Student: The target is a Bacillus DUF47 family protein: MDDVVKMNQFLESDLRMAIVEVICIEELARMLVRAVHEGDSERAENAIRDIRKSHNELNRLRENKRKFSDAMKIMEQSQSLTELIEKLERMF

The starting antibody Fv, numbered sequentially along each chain, is: VH: QVQLVQSGAEVKKPGASVKVSCKASGYNFASPLLNWVRQAPGQGLEWMGDIIIQIGLPQYDKKFQGRVTMTRDTSISTAYMELSRLRSDDTAVYYCARDNGPGSSNGGLDVWGQGTTVTVSS VL: DIQMTQSPSFLSASVGDRVTITCRASQGISSKLAWYQQKPEKAPKRLIYAASSLDSGVPSRFSGSGSGTEFTLTISSLQPEDFATYYCQQLYSTPYTFGQGTKLEIK

Backbone model:
């Protein structure tokens, strides 16, 4: 698992999905190169579109980690449950 | 073209195990997840688990934890599901199915095997 | 576990009718939902992914909508070949549960 993706980018609960998306990008990159060599423009374009989808999902998973870290900071700073809820609602 | 071909029907006695195979063809692991879903006679679909094919890492519905093993052999593009300690309510059609490629967490099961009927009876 | 509840469980309609099937999740699942069609003694076939994206080769009379907890599959003009059982599936968290199914009969 460690060899597929750097684990500190993601929440533990997101790690399996992050690994799946990285593996997918690796295979799509190979497909893209093959499509280019064979002159198959449609397959190449499909691979590019699909790489973008996987990259976007990885970014979403990275954002979950960032949002969690920001929420933990707010919890440490907040004096009441009401203040906490108001701050988190503005954030999310 | 993408295809999943499963092993043939099985008749088993209670307490036995069954191992169903699922051979993939027509793609080079662009979709990294293979799922197993079953359907009892006249009933709905039930997700059992999936496996990350490239690294051989399964996850299971808790309902089957301890009785199910999902594996694969990448050299022959074949996935396996083994269910042990069979009982009569395990009688079902068992499907393998590919989760579609990129963004697979959002996609669902785009290619299905033909199904394998497993009958558990005395 | 996320429960997926379909309604109705059984539906009878005439050729040409507009049919709507609803799927409700017990918690938010974003747009991580797929719709499947299953004909008797056949494997399911995916129709819709990501709540609203139509699979290649699926007739345009099929459409999906919704996000969060409530989702719909619509058949705009029912055809005789649409007789089947329809399932939704959430892809948000494991176990990736299916709805109980909606059996559609053509009158």
């Amino acid at each position: 698992m460690d060899d597929v993706v750097k684990m500190n980018q993601f929440l533990e609960s997101d790690l399996r999905m992050a690994i799946v998306e990285v593996i997918c990008i690796e295979e799509l990159a190979r497909m893209l190169v093959r499509a280019v060599h064979e002159g198959d423009s449609e397959r190449a374009e499909n691979a590019i579109r699909d790489i973008r989808k996987s990259h976007n999902e990885l970014n979403r998973l990275r954002e979950n980690k960032r949002k969690f870290s920001d929420a933990m900071k707010i919890m440490e700073q907040s004096q009441s449950l009401t203040e906490l809820i108001e701050k988190l609602e503005r954030m999310f | 073209q993408v295809q999943l071909v499963q092993s043939g029907a099985e008749v088993k006695k209670p307490g036995a195990s069954v191992k169903v195979s699922c051979k993939a063809s027509g793609y080079n692991f662009a979709s990294p997840l293979l799922n197993w879903v079953r359907q009892a006679p006249g009933q709905g679909l039930e997700w059992m688990g999936d496996i990350i094919i490239q690294i051989g890492l399964p996850q299971y519905d808790k309902k089957f934890q301890g009785r199910v093993t999902m594996t694969r052999d990448t050299s022959i593009s074949t996935a396996y599901m083994e269910l042990s300690r069979l009982r009569s309510d395990d009688t079902a059609v068992y499907y393998c199915a590919r989760d579609n490629g990129p963004g697979s967490s959002n996609g669902g099961l785009d290619v299905w095997g033909q199904g394998t009927t497993v009958t558990v009876s005395s | 576990d996320i429960q997926m509840t379909q309604s109705p469980s059984f539906l009878s309609a005439s050729v040409g009718d507009r049919v709507t099937i609803t799927c409700r999740a017990s918690q938010g699942i974003s747009s991580k939902l797929a719709w499947y069609q299953q004909k008797p003694e056949k494997a399911p076939k995916r129709l819709i992914y990501a709540a609203s994206s139509l699979d290649s080769g699926v007739p345009s009379r099929f459409s999906g909508s919704g996000s969060g907890t409530e989702f719909t599959l619509t058949i705009s003009s029912l055809q005789p070949e649409d007789f089947a059982t329809y399932y939704c599936q959430q892809l948000y968290s494991t176990p990736y549960t299916f709805g109980q199914g909606t059996k559609l009969e053509i009158k």

Where do they meet?

Tutor: On target helices, where hydrophobic V20, I23, C24 and L28 lie among charged residues such as R16, E21, D50 and R60. Every structure and binding effect here, however plausible, is computed rather than measured.

Student: Would heavy Q54D help or hurt the interaction?

Tutor: Neither, really, in the prediction. Aspartate rests against target I23 as glutamine does, though heavy S105 loses its hydrogen bond to target E57. The start remains the running best.

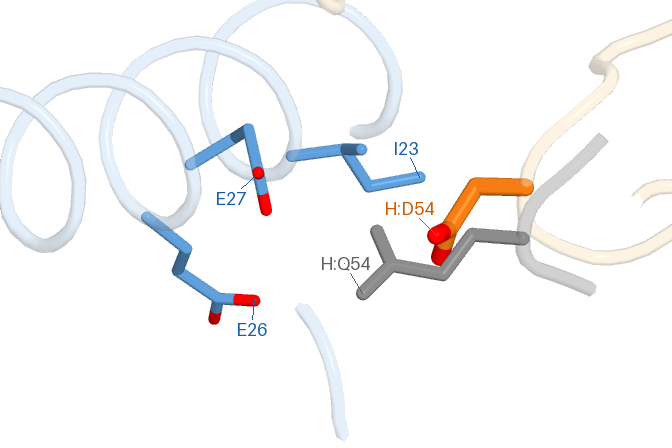
Heavy Q54D beside target I23, E26 and E27, with the old side chain gray, the new orange and target residues blue. Throughout, dashed lines are the polar contacts of just the one model drawn; only those that persist from model to model count as bonds in the text.

Student: What verdict would you give heavy L33Y and G103T with light K32E?

Tutor: Very unfavourable; predicted binding plunges. The originals contact target V20, E21 and E57, respectively. The variant cannot be placed reliably, so the cause is unclear.

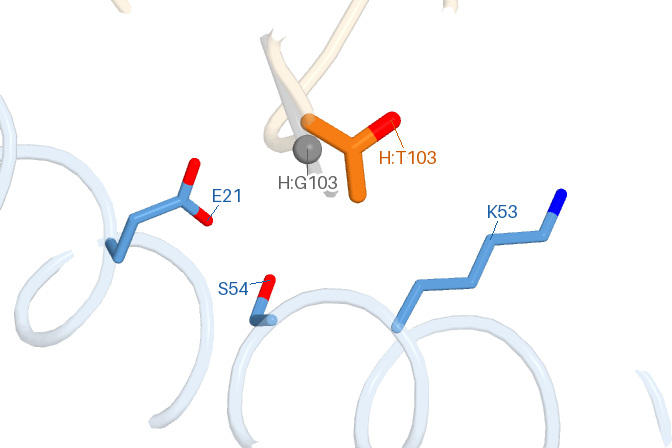
Heavy G103T near target E21, K53 and S54.

Student: What does heavy L57D do to binding?

Tutor: It strengthens predicted binding. Leucine's contact with target M1 goes, but aspartate keeps the backbone hydrogen bond to target R16 and adds a salt bridge there. That charge pairing probably explains the gain. The replacement joins the running best.

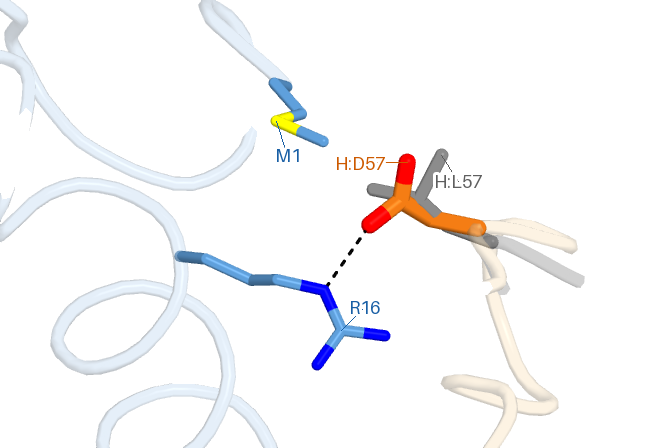
Heavy L57D with target M1 and R16.

Student: Judge heavy I52M with I55V: does binding drop?

Tutor: Yes, it is predicted to drop. Methionine keeps target R16 and V20 and adds I19, while position 55 trades a glancing contact with I19 for packing against I23. These contacts don't explain the loss.

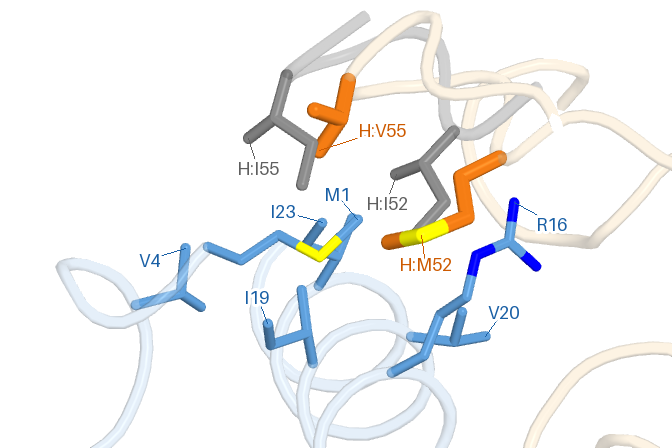
Heavy I52M and I55V among target R16, I19, V20 and I23.

Student: Would heavy L34S, D57L and G103S help or hurt?

Tutor: Neither, as modelled. Position 34 stays uninvolved, leucine swaps the target R16 salt bridge for M1, and serine only grazes target D50 and K53, losing glycine's backbone hydrogen bond, currently to S54. Why these losses are tolerated is unclear.

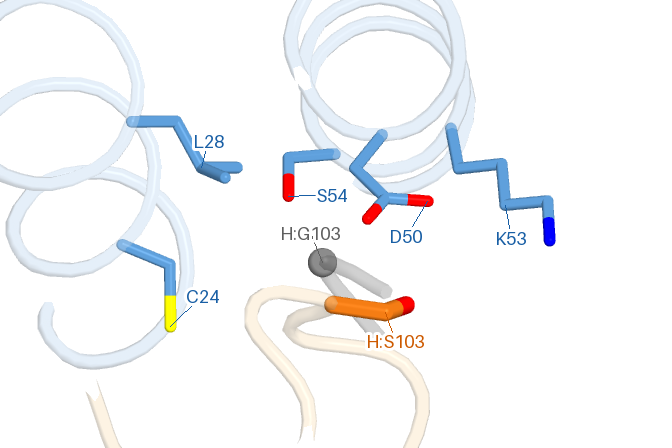
Heavy G103S near target D50, K53 and S54.

Student: Your verdict on heavy G103D and N106G with light T94S?

Tutor: Neutral; computed binding is flat. Aspartate gives up the bond to target S54 and meets target D50, where packing may offset charge repulsion. The other positions make no lasting contact either way.

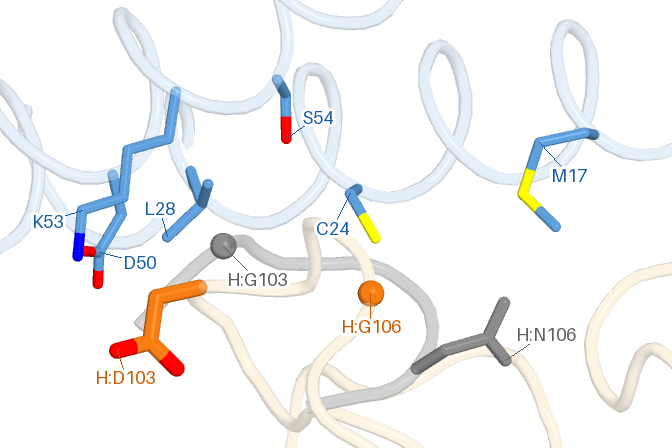
Heavy G103D and N106G with target M17, D50 and S54.

Student: What do heavy Q54G and D57L with light T94S do?

Tutor: They weaken predicted binding. Glycine abandons target I23, leucine forfeits the R16 salt bridge, and light 94 stays uninvolved. The latter two replacements appear in neutral steps, so losing I23 may matter, though it isn't isolated.

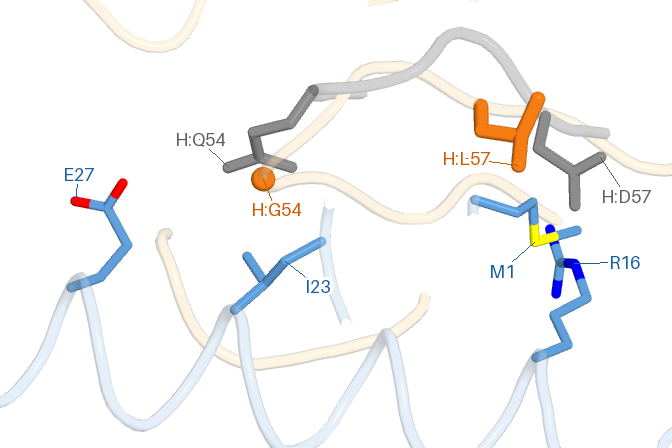
Heavy Q54G and D57L with target R16 and I23.

Student: Judge heavy N106R and G107Y with light K32Y: does binding drop?

Tutor: No, it climbs in the prediction. Light 32 replaces a positive charge near target R60 with a hydrogen bond to it, plausibly easing repulsion. Heavy 106 newly reaches target M17, although its own charge lies near R60. Heavy 107 stays off the target, and heavy A30 gains target L28. All three replacements carry forward, their contributions unresolved.

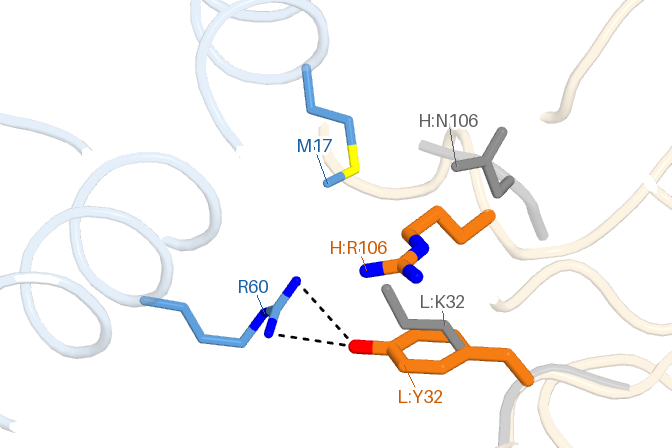
Heavy N106R and light K32Y by target M17 and R60, with the old binder overlaid on the new pose.

Student: Would heavy D57L and R106G with light Y32K help or hurt?

Tutor: Hurt, by prediction. The salt bridge to target R16, packing against M17 and hydrogen bond to R60 all disappear. The antibody also shifts, pulling heavy A30 and P32 off target L28 and V20.

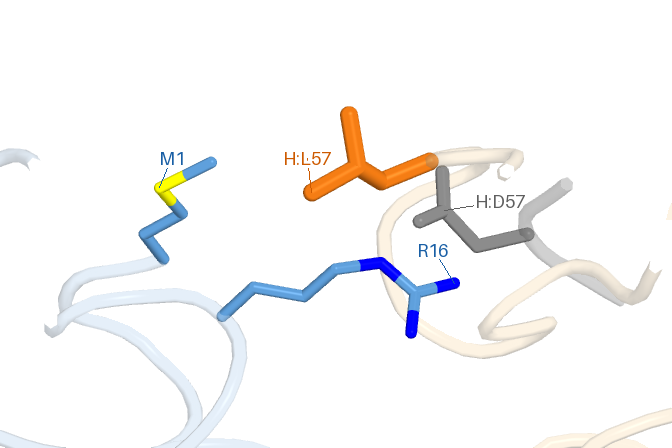
Heavy D57L with target M1 and R16.

Student: What is your verdict on heavy A30V with light S30K?

Tutor: Favourable; expected binding goes up. Alanine touches only target L28, whereas branched valine also reaches C24, E27 and M31, and heavy P32 gains target I23. Light 30 has no stable contact before or after, so fuller hydrophobic packing is the likelier cause. Both enter the running best.

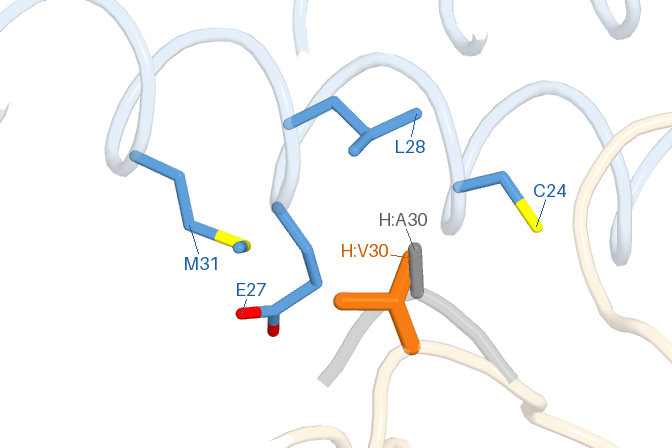
Heavy A30V with target C24, E27, L28 and M31.

Student: What do heavy P102G, G103P and R106S do?

Tutor: They greatly weaken modelled binding. Position 102 lets go of target C24, L28 and D50. Proline at 103 touches target K53 but loses the backbone hydrogen bond, now to E21. Serine loses target M17 and the salt bridge that arginine currently makes with D14.

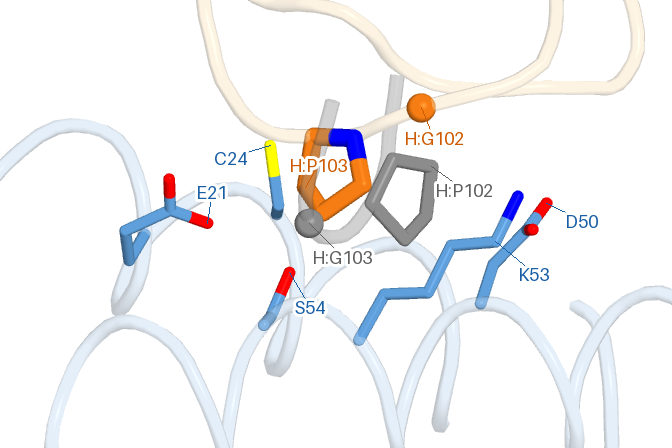
Heavy P102G and G103P near target E21, C24, D50 and K53, with the old binder overlaid on the new pose.

Student: Judge heavy D57Y with Q59D: does binding drop?

Tutor: Yes, predicted binding drops. Tyrosine touches target M1 and keeps the backbone bond to R16, but cannot form the salt bridge. Aspartate at 59 merely leans on R16, as glutamine does, so the relocated charge apparently cannot substitute.

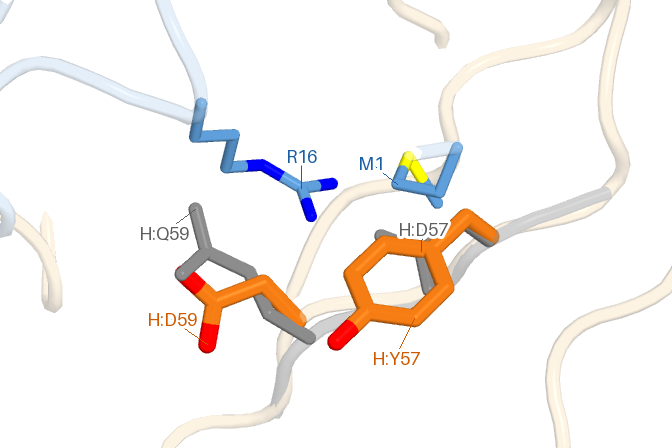
Heavy D57Y and Q59D with target M1 and R16.

Student: Would heavy N100P and G103P with light Y32P help or hurt?

Tutor: Hurt badly, as computed. Previously uninvolved heavy 100 brushes target C24, heavy 103 trades its E21 bond for packing against target D50 and K53, and light 32 loses R60. The pose moves and heavy V30 loses target C24 and L28, perhaps because rigid prolines reshape the loops.

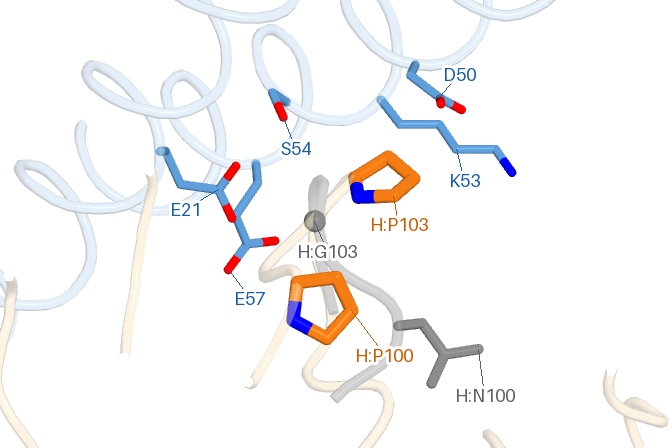
Heavy N100P and G103P near target E21, D50 and K53.

Student: And your verdict on heavy I52F?

Tutor: Unfavourable; predicted binding falls steeply. Phenylalanine keeps target V20 but exchanges R16 for I23, while heavy P32, L33 and P102 each lose some packing. The ring probably crowds this spot.

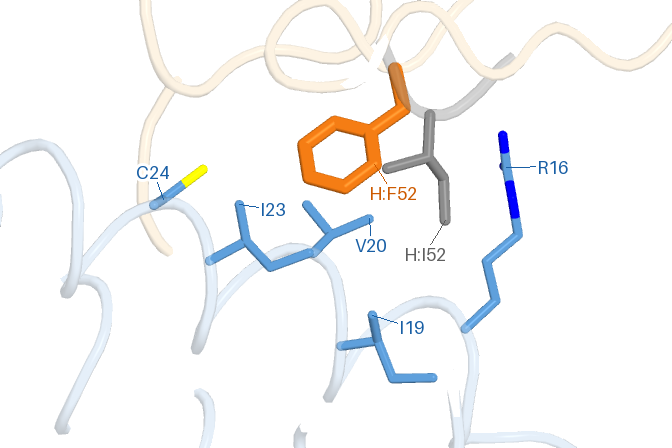
Heavy I52F among target R16, V20 and I23.

Student: What do heavy I52M, P102K and R106I do?

Tutor: They sharply weaken predicted binding. The originals cover much of the site, including target M17, V20 and L28. Lysine may suit proline's largely hydrophobic seat poorly, but without a trustworthy pose that is conjecture.

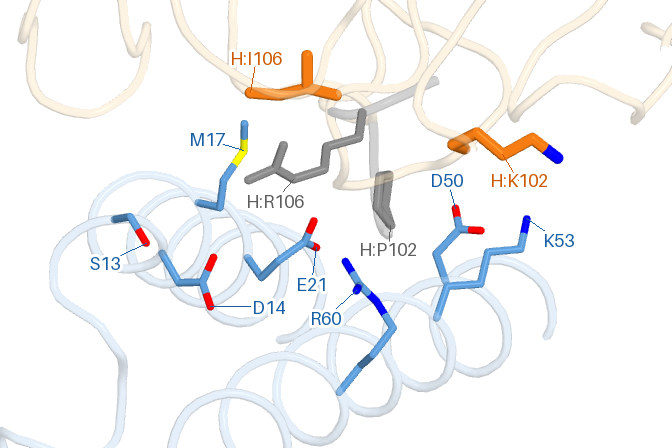
Heavy P102K and R106I near target D14, M17 and D50, with the variant overlaid on the earlier pose.

Student: Which design is best overall?

Tutor: The one carrying heavy A30V, L57D, N106R and G107Y with light S30K and K32Y. It has a confidently modelled interface and is predicted to bind far better than the start: VH: QVQLVQSGAEVKKPGASVKVSCKASGYNFVSPLLNWVRQAPGQGLEWMGDIIIQIGDPQYDKKFQGRVTMTRDTSISTAYMELSRLRSDDTAVYYCARDNGPGSSRYGLDVWGQGTTVTVSS VL: DIQMTQSPSFLSASVGDRVTITCRASQGIKSYLAWYQQKPEKAPKRLIYAASSLDSGVPSRFSGSGSGTEFTLTISSLQPEDFATYYCQQLYSTPYTFGQGTKLEIK

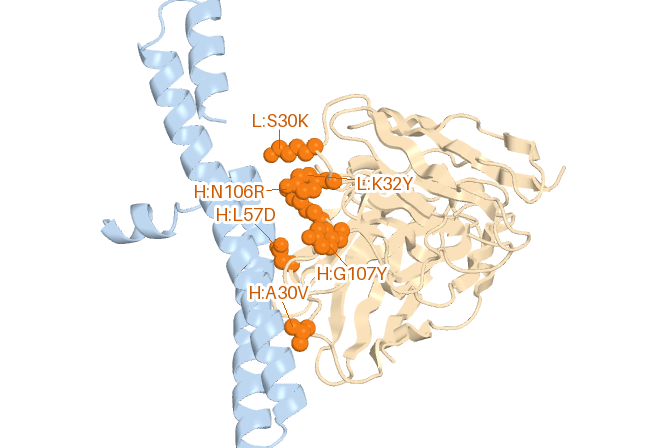
The final complex, with the target pale blue, the binder pale orange and changed side chains as orange spheres.

Student: So what does this target want?

Tutor: The predictions favour acidic partners for target R16, with heavy D57 joining heavy D50. They favour compact hydrophobic side chains along target V20 to M31, supplied by heavy V30, P32, L33, I52 and P102. Together, a long, positive heavy R106 reaching target D14 and M17 and a neutral light Y32 hydrogen-bonding to R60 also fare well.

They argue against an aromatic ring at heavy 52 or moving the acid from heavy 57 to 59. Less certainly, since the evidence comes from combined replacements, avoid removing heavy P102 or adding prolines to the contacting loops.